User: A tyrosine on one of the target's helices lies at the heart of this site, with nonpolar side chains beside it and lysines and glutamates around them. The target is the photolyase/cryptochrome alpha/beta domain of deoxyribodipyrimidine photo-lyase from Buchnera aphidicola subsp. Baizongia pistaciae.

Target sequence: NVNLMWFRNDLRLSDNSALHFSCRNNASTVLALFIATPKQWERHCLAPKKKMLIYKNIVALKKKITELGIIFYYYESTDYLESTNYIIEFCKIHKVTSIFFNLEYEFYERQRDKIIKKKLKKNNIIINCFHDSVL

Starting minibinder, 80 residues: SVAREARDLAQFILEILENLGLDSPGFRKTIVEAIEEMLKKLEKGSPAWNAHKRVQDGIKNGKSYETVVRLAEELLATVQ

Here is the predicted structure of the unmutated complex.
């Protein structure tokens, strides 16, 4: 079995439900993926300094994940639609059987997640979603 | 200080290139923007200014990953 940890805004190892559960079964291979969508960052008018911080956090996470023996994949997508297509192709190429991610509650991210969940189900990939914060 | 900011930027550029590569349009745009801000703080024509400009131009002109890495290494050596 191949577990995919799909990082979004939860670029941390601690207090990360999806990461914890993706790594829980030692018999499963674990892969990590982060997809950058710079156009979404532009929607929030991020200054260059803030965008640099995002990249620094991605690299720091990659190093820490790699120390755990998990391959960390990075992709830059033009928008959320391409992101949904990329994840499906990624799962096919790497033979991913289960995907893990923490829920996001903003409008555009919920719409992205609705689309990807439909595509994942169509491809028989088990979906594991988590509430990463207390209600 | 400007000197610390220049070292931090040079280290950032090289670290990101080594870990994420150069194929990301978003990364390329971010580096070009960050260098532009640094160029405003540096004396035009100084070794630091020239080294930053060479990295920025390399990215803008579509130079290879290997070329941009070499330019970034020269930048780091200059601002260390």
């Amino acid at each position: 079995n191949v577990n995919l940890m799909w990082f979004r805004n939860d670029l941390r190892l601690s207090d990360n439900s999806a990461l914890h559960f993706s790594c829980r079964n030692n018999a499963s291979t674990v892969l990590a993926l982060f997809i950058a969508t710079p156009k979404q960052w532009e929607r929030h008018c991020l200054a260059p300094k803030k965008k640099m911080l995002i990249y620094k956090n991605i690299v720091a996470l990659k190093k820490k994940i790699t120390e755990l023996g998990i391959i960390f994949y990075y992709y830059e997508s033009t928008d959320y639609l391409e992101s949904t297509n990329y994840i499906i192709e990624f799962c096919k190429i790497h033979k991913v059987t289960s995907i893990f991610f923490n829920l996001e509650y903003e409008f555009y991210e919920r719409q992205r997640d609705k689309i990807i969940k439909k595509k994942l189900k169509k491809n028989n990939i088990i979906i594991n979603c988590f509430h990463d914060s207390v209600l | 200080s400007v000197a610390r900011e220049a070292r931090d930027l040079a280290q950032f550029i090289l670290e990101i290139l080594e870990n994420l590569g150069l194929d990301s349009p978003g990364f390329r745009k971010t580096i070009v923007e960050a260098i532009e801000e640094m160029l405003k703080k540096l004396e035009k024509g100084s070794p630091a200014w020239n080294a930053h400009k060479r990295v920025q131009d390399g990215i803008k002109n579509g130079k290879s990953y290997e070329t941009v890495v070499r330019l970034a290494e020269e930048l780091l050596a200059t601002v260390q």

How do they fit together?

Reply: All structures and binding changes here are computed predictions, not experimental observations. The binder's first helix lays Phe12, Ile16 and Leu20 along a patch that includes the target's Met52, Tyr55 and Val59. Its second helix brings Phe27 and Thr30 against that same tyrosine, while its Glu33 pairs with target Lys51.

User: In the first round, does F27I leave binding unchanged?

Reply: No, predicted binding goes up. Near the start of the binder's second helix, Ile27 keeps phenylalanine's packing and backbone hydrogen bond with target Tyr55 and also reaches target Tyr74. The binder's Ile16, Thr30 and Ala34 settle onto target Met52, though some first-helix contacts go. The smaller, branched side chain probably lets the helices seat better. This becomes the running best.

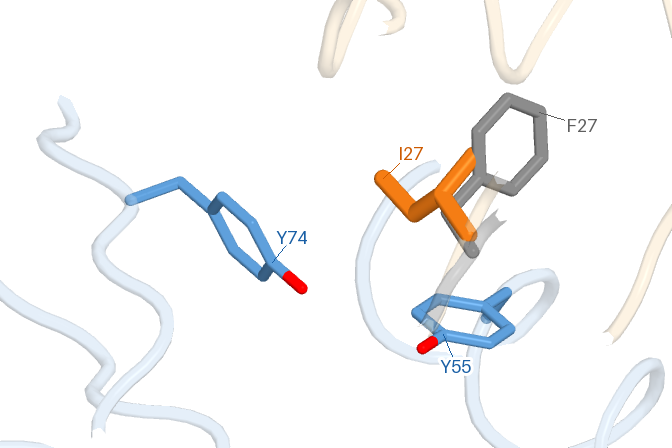
F27I beside target Tyr55 and Tyr74, with the old side chain gray, the new one orange and target residues blue. Each close-up shows one of several predicted models, with close polar atoms joined by dashes; a bond that most other predictions lack is treated as absent in the text.

User: Is S24D a gain-of-affinity swap on that design?

Reply: No, predicted affinity is about the same. In the binder's loop, Asp24 rests against target Glu76 as serine does, but puts two negative charges close together. The salt bridge from binder Glu15 to target Lys63 also goes. Neither seems to cost much, and Ser24 stays.

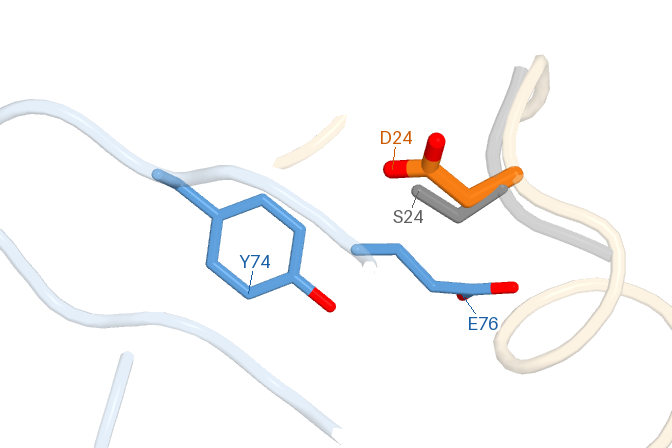
S24D with target Tyr74 and Glu76.

User: Tell me plainly whether S24D with P25E helps or harms binding.

Reply: Neither, really, in the prediction. The binder's Asp24 again sits by the like charge of target Glu76, which binder position 25 only grazes as either proline or glutamate. Such marginal contact may explain the tolerance. Neither swap is kept.

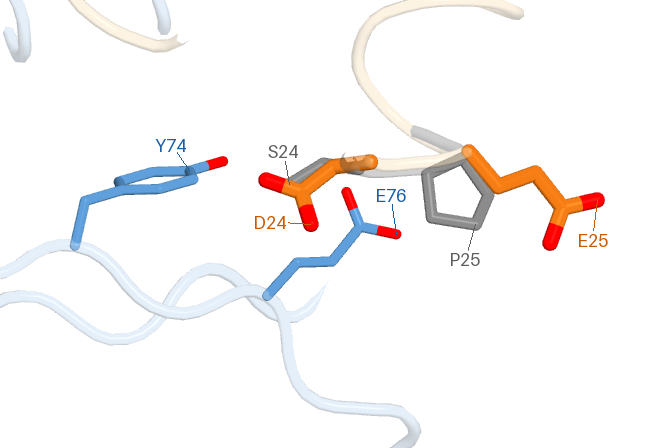
S24D and P25E with target Tyr74 and Glu76.

User: What do F12M and T30I together do to binding?

Reply: Nothing notable; modelled binding holds steady. The binder's Met12 keeps phenylalanine's contacts with target Met52 and Lys56 but loses Tyr55. Its Ile30 adds target Pro48 to the residues threonine touches. A loss and a gain may cancel, or both may be minor. The running best stands.

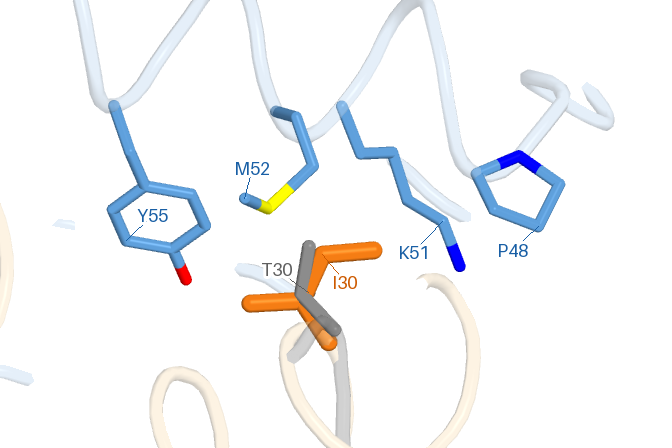
T30I among target Pro48, Lys51, Met52 and Tyr55.

User: Does G26R leave binding unchanged?

Reply: No, predicted binding drops sharply. The binder's Gly26 lies close enough for its backbone to hydrogen-bond with target Tyr55 and Glu76. With arginine, the binder has no reliable placement, so there are no new contacts to interpret. A long side chain probably has no room here, and glycine stays.

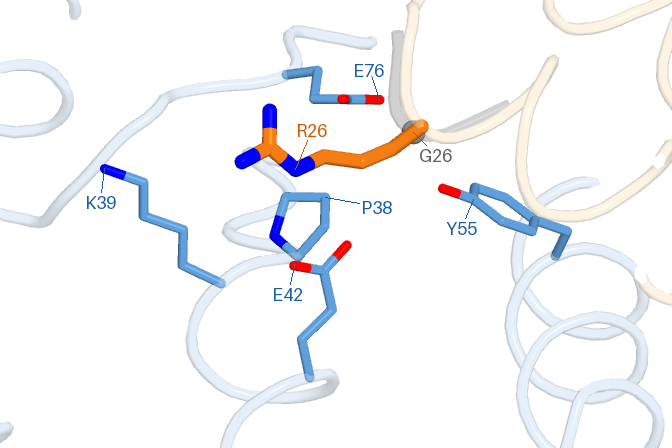
G26R with target Pro38, Lys39, Glu42, Tyr55 and Glu76.

User: Do P25H and E37D bring a gain in affinity?

Reply: No, they reduce predicted affinity. The binder's His25 makes a backbone hydrogen bond to target Glu76, which proline only brushes, and its position 37 hardly meets target Pro48 with either acid. These contacts don't explain the loss, and the round cannot separate the swaps. The pair is dropped.

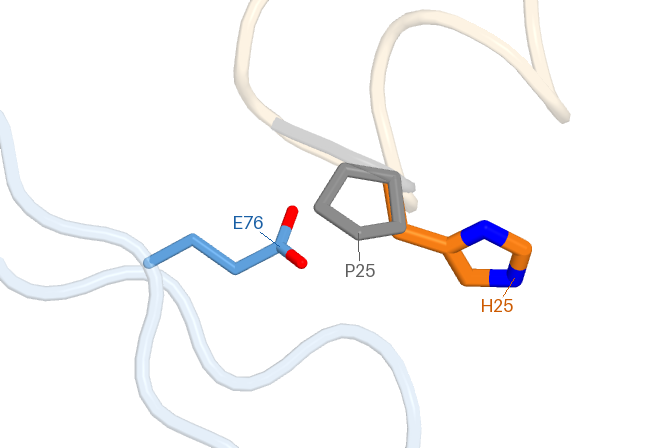
P25H beside target Glu76.

User: Does N19F with D23K help or harm?

Reply: Neither, as computed. On the binder's first helix, Phe19 keeps asparagine's contact with target Val59 and backbone hydrogen bond to Lys62, and adds packing against target Lys62 and Lys63. Meanwhile, binder Phe12 slips off target Met52 and Tyr55, perhaps offsetting that. Binder position 23 has no lasting contact with either charge. Neither swap carries forward.

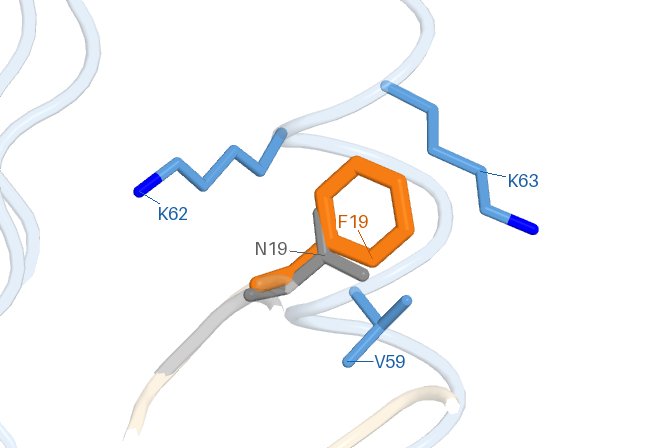
N19F with target Val59, Lys62 and Lys63.

User: What does E33Y do to binding?

Reply: It slightly weakens predicted binding. On the binder's second helix, Tyr33 still leans on target Pro48, but a neutral ring cannot replace glutamate's salt bridge to target Lys51. Binder Thr30 also loses touch with that lysine. The missing charge pair is a likely cause, and Glu33 stays.

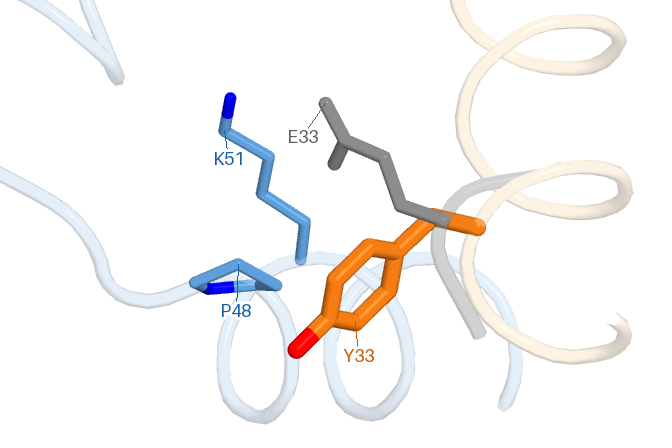
E33Y with target Pro48 and Lys51.

User: Do N19V, S24D and P25E together leave binding unchanged?

Reply: Yes, predicted binding is essentially unchanged. The binder's Val19 rests on target Val59 and Lys62, without the backbone hydrogen bond asparagine makes. Its Glu25 gains a backbone hydrogen bond to target Glu76, while its Asp24 brings a like charge near that residue. The trades appear to balance, and the running best stands.

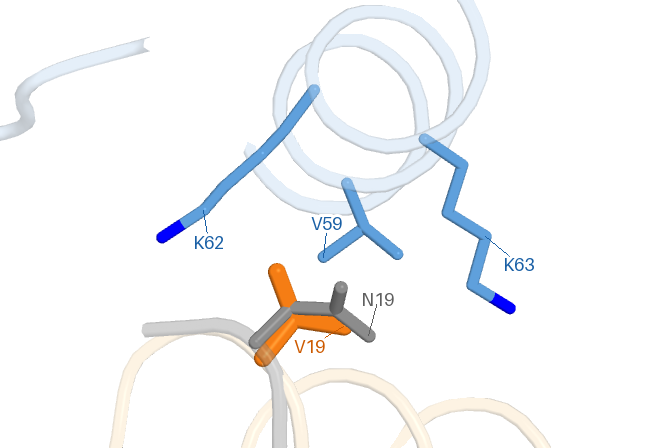
N19V with target Val59, Lys62 and Lys63.

User: Are N19V and P25E a gain in affinity without S24D?

Reply: No, predicted affinity falls. The binder's Val19 touches target Val59, Lys62 and Lys63 and retains the backbone hydrogen bond. Its Glu25 again bonds to target Glu76, but now their charges lie close. Repulsion could contribute, although the contacts don't clearly explain why the previous round, with an extra acid, fares better. The pair is set aside.

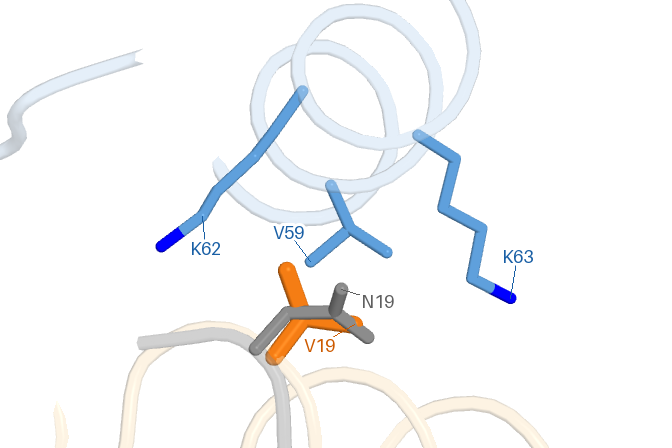
N19V against target Val59, Lys62 and Lys63.

User: Tell me plainly whether E15D with E37D helps or harms.

Reply: It helps slightly, by the prediction. On the binder's first helix, the shorter Asp15 gives up glutamate's salt bridge to target Lys63, while binder position 37 remains at the fringe of target Pro48. The contacts offer no explanation for the gain. Both swaps enter the running best.

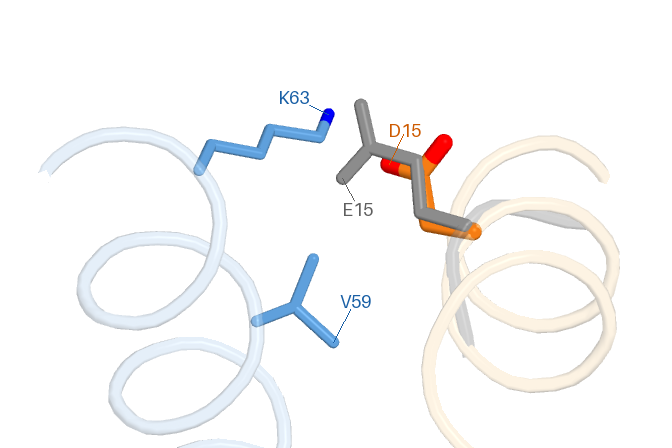
E15D with target Val59 and Lys63.

User: What do L9F, F12I and I16Y do to binding?

Reply: They greatly weaken predicted binding. All three lie on the binder's first helix. Its Phe9 gains a hold on target Met52, but its Ile12 loses nearly all of phenylalanine's packing. Binder Tyr16 spreads over target Met52, Tyr55, Lys56 and Val59, where isoleucine meets only Tyr55, and binder Lys29 loses its salt bridge to target Glu42. The new rings may disturb how the helices sit, but no single swap can be blamed. None is kept.

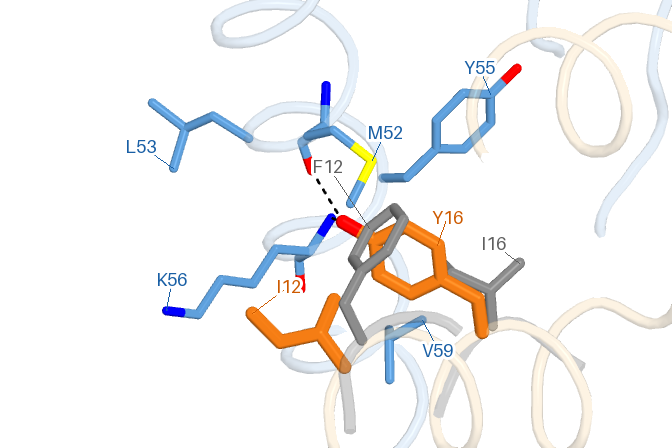
I16Y and F12I with target Met52, Tyr55, Lys56 and Val59.

User: Does N19M leave binding unchanged?

Reply: Yes, modelled binding is about level. Like phenylalanine earlier, the binder's Met19 keeps asparagine's contacts and adds packing along target Lys62 and Lys63. Covering these flexible lysines seems to earn little, so the running best stands.

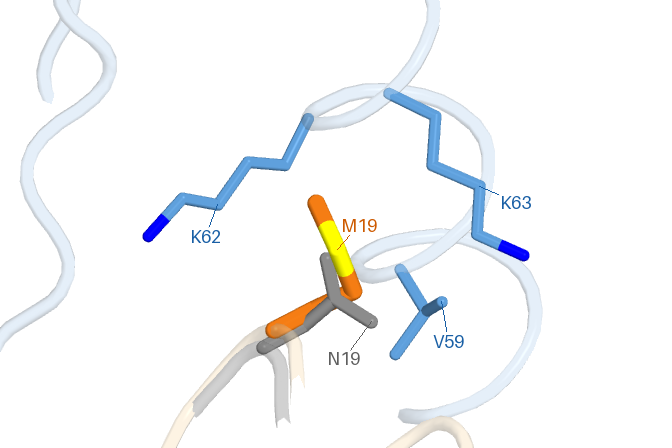
N19M with target Val59, Lys62 and Lys63.

User: Is the reversal D37E a gain-of-affinity swap?

Reply: No, computed affinity hardly moves. The binder's Asp37 skims target Pro48, and Glu37 has no persistent contact. This hints that the earlier small gain owes more to E15D, although that swap is not tested alone. Asp37 stays.

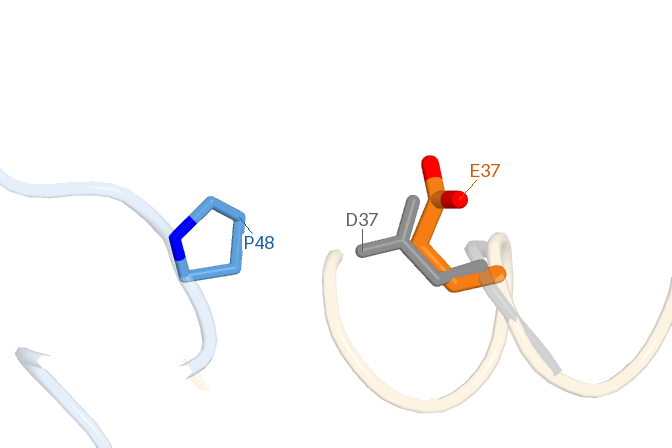
D37E near target Pro48.

User: Do F12A, N19T and K41E together help or harm?

Reply: They help predicted binding slightly. The binder's Ala12 keeps only target Lys56 of phenylalanine's partners, while its Ile16 picks up target Met52. Binder Thr19 preserves asparagine's contacts and adds packing on target Lys62. Binder position 41 makes no regular contact either way, though a more negative binder may suit this lysine-rich site. The credit cannot be divided, and all three join the running best.

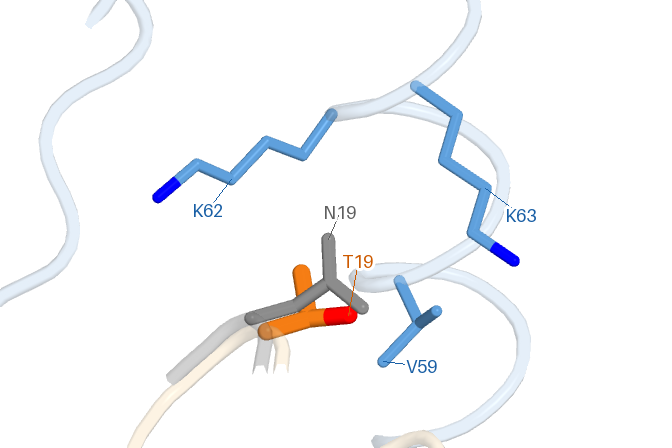
N19T with target Val59, Lys62 and Lys63.

User: What does T19V do to binding?

Reply: Nothing notable; predicted binding holds. The binder's Val19 has much the same shape as threonine, with the same packing on target Val59 and Lys62 and the same backbone hydrogen bond. The hydroxyl therefore looks dispensable, though Thr19 stays.

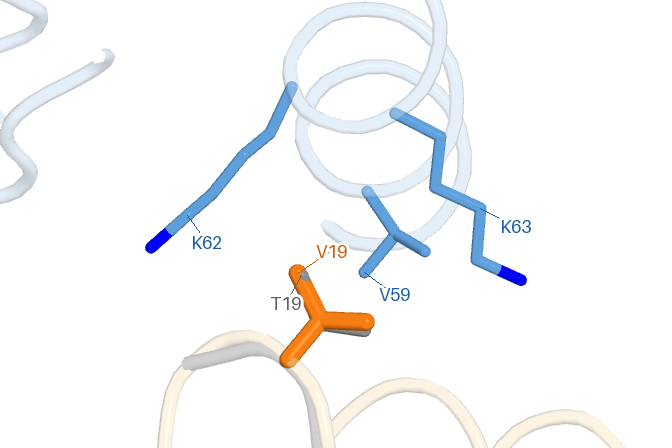
T19V with target Val59, Lys62 and Lys63.

User: Does T30I on its own leave binding unchanged?

Reply: Yes, it is much the same in the prediction. The binder's Ile30 adds target Pro48 to threonine's contacts with Lys51, Met52 and Tyr55. However, binder Gly26 and Ile27 lose their backbone hydrogen bonds to that tyrosine, which may cancel the benefit. Thr30 stays.

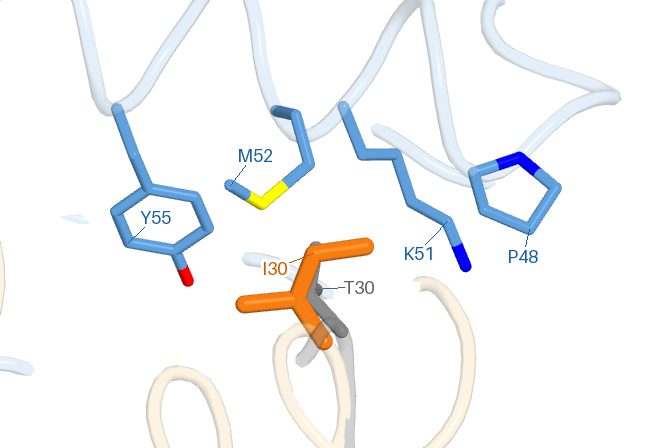
T30I with target Pro48, Lys51, Met52 and Tyr55.

User: Is G26T a gain-of-affinity swap?

Reply: No, it reduces predicted affinity severely. The binder's Thr26 presses against target Pro38, Trp41 and Tyr55 and hydrogen-bonds to Glu76, but the backbone bonds from binder positions 26 and 27 to target Tyr55 disappear. Taken with arginine's result, this suggests that even a modest side chain obstructs the close approach glycine allows. Gly26 stays.

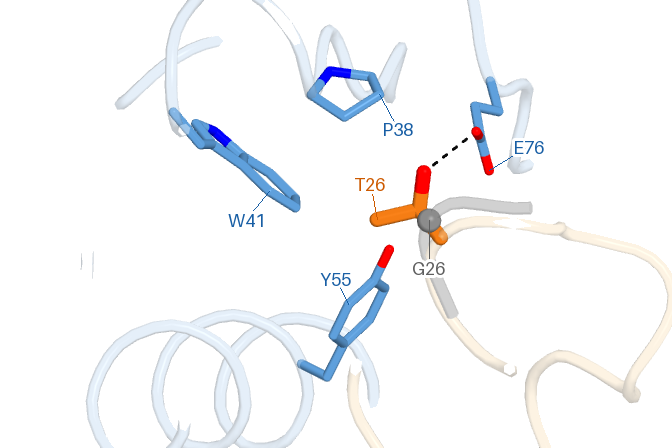
G26T with target Pro38, Trp41, Tyr55 and Glu76.

User: Plainly, do E5W, I27W and T30W help or harm?

Reply: They harm predicted binding, by a lot. The binder's Trp5 gains packing on target Lys49 and Met52, and its Trp30 adds packing and a hydrogen bond at target Pro48. But binder Trp27 loses isoleucine's grip on target Tyr55 and Tyr74. The second helix probably cannot seat so much bulk, though the swaps are not tested separately. All are dropped.

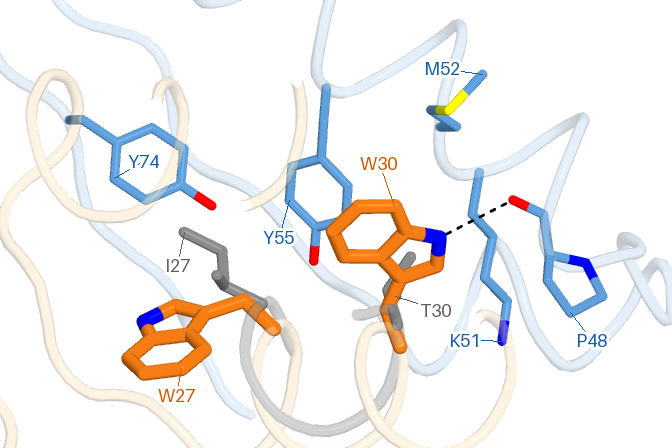
T30W and I27W with target Pro48, Lys51, Met52, Tyr55 and Tyr74.

User: Which design is best overall?

Reply: The one carrying F12A, E15D, N19T, F27I, E37D and K41E. It is predicted to bind far better than the start, with a confidently modelled interface.

Its sequence: SVAREARDLAQAILDILETLGLDSPGIRKTIVEAIEDMLKELEKGSPAWNAHKRVQDGIKNGKSYETVVRLAEELLATVQ

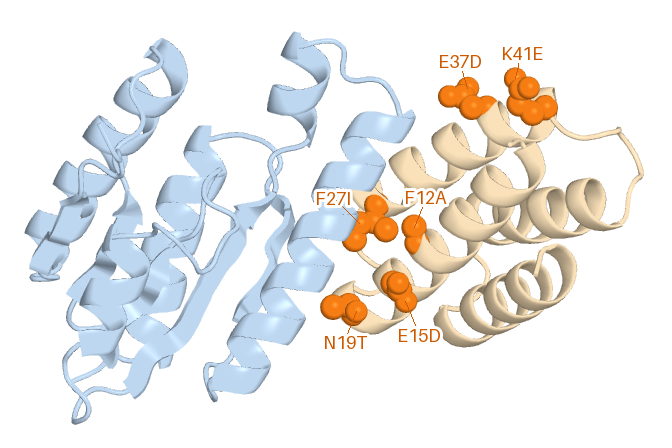
The whole final complex, with the target pale blue, the binder pale orange and side chains that differ from the start as orange spheres.

User: What does this target want from a binder?

Reply: The predictions favor a close fit around target Tyr55. On the binder, that means glycine at 26, whose backbone bonds to target Tyr55 and Glu76, and a compact, branched hydrophobic residue at 27, where isoleucine reaches both target Tyr55 and Tyr74. The binder's Ile16, Leu20, Thr30 and Ala34 cover the surrounding nonpolar surface, with isoleucine an equal alternative at 30. Glutamate at 33 is mildly favored for pairing with target Lys51.

Binder position 19 accepts varied side chains, 12 need not be aromatic, and 37 takes either acid. The predictions argue against replacing Gly26 or crowding several large aromatic residues onto the binding face, and they give no reason to replace Pro25. Extra contacts alone are a poor guide here, since some of the designs predicted to bind worst gain them too.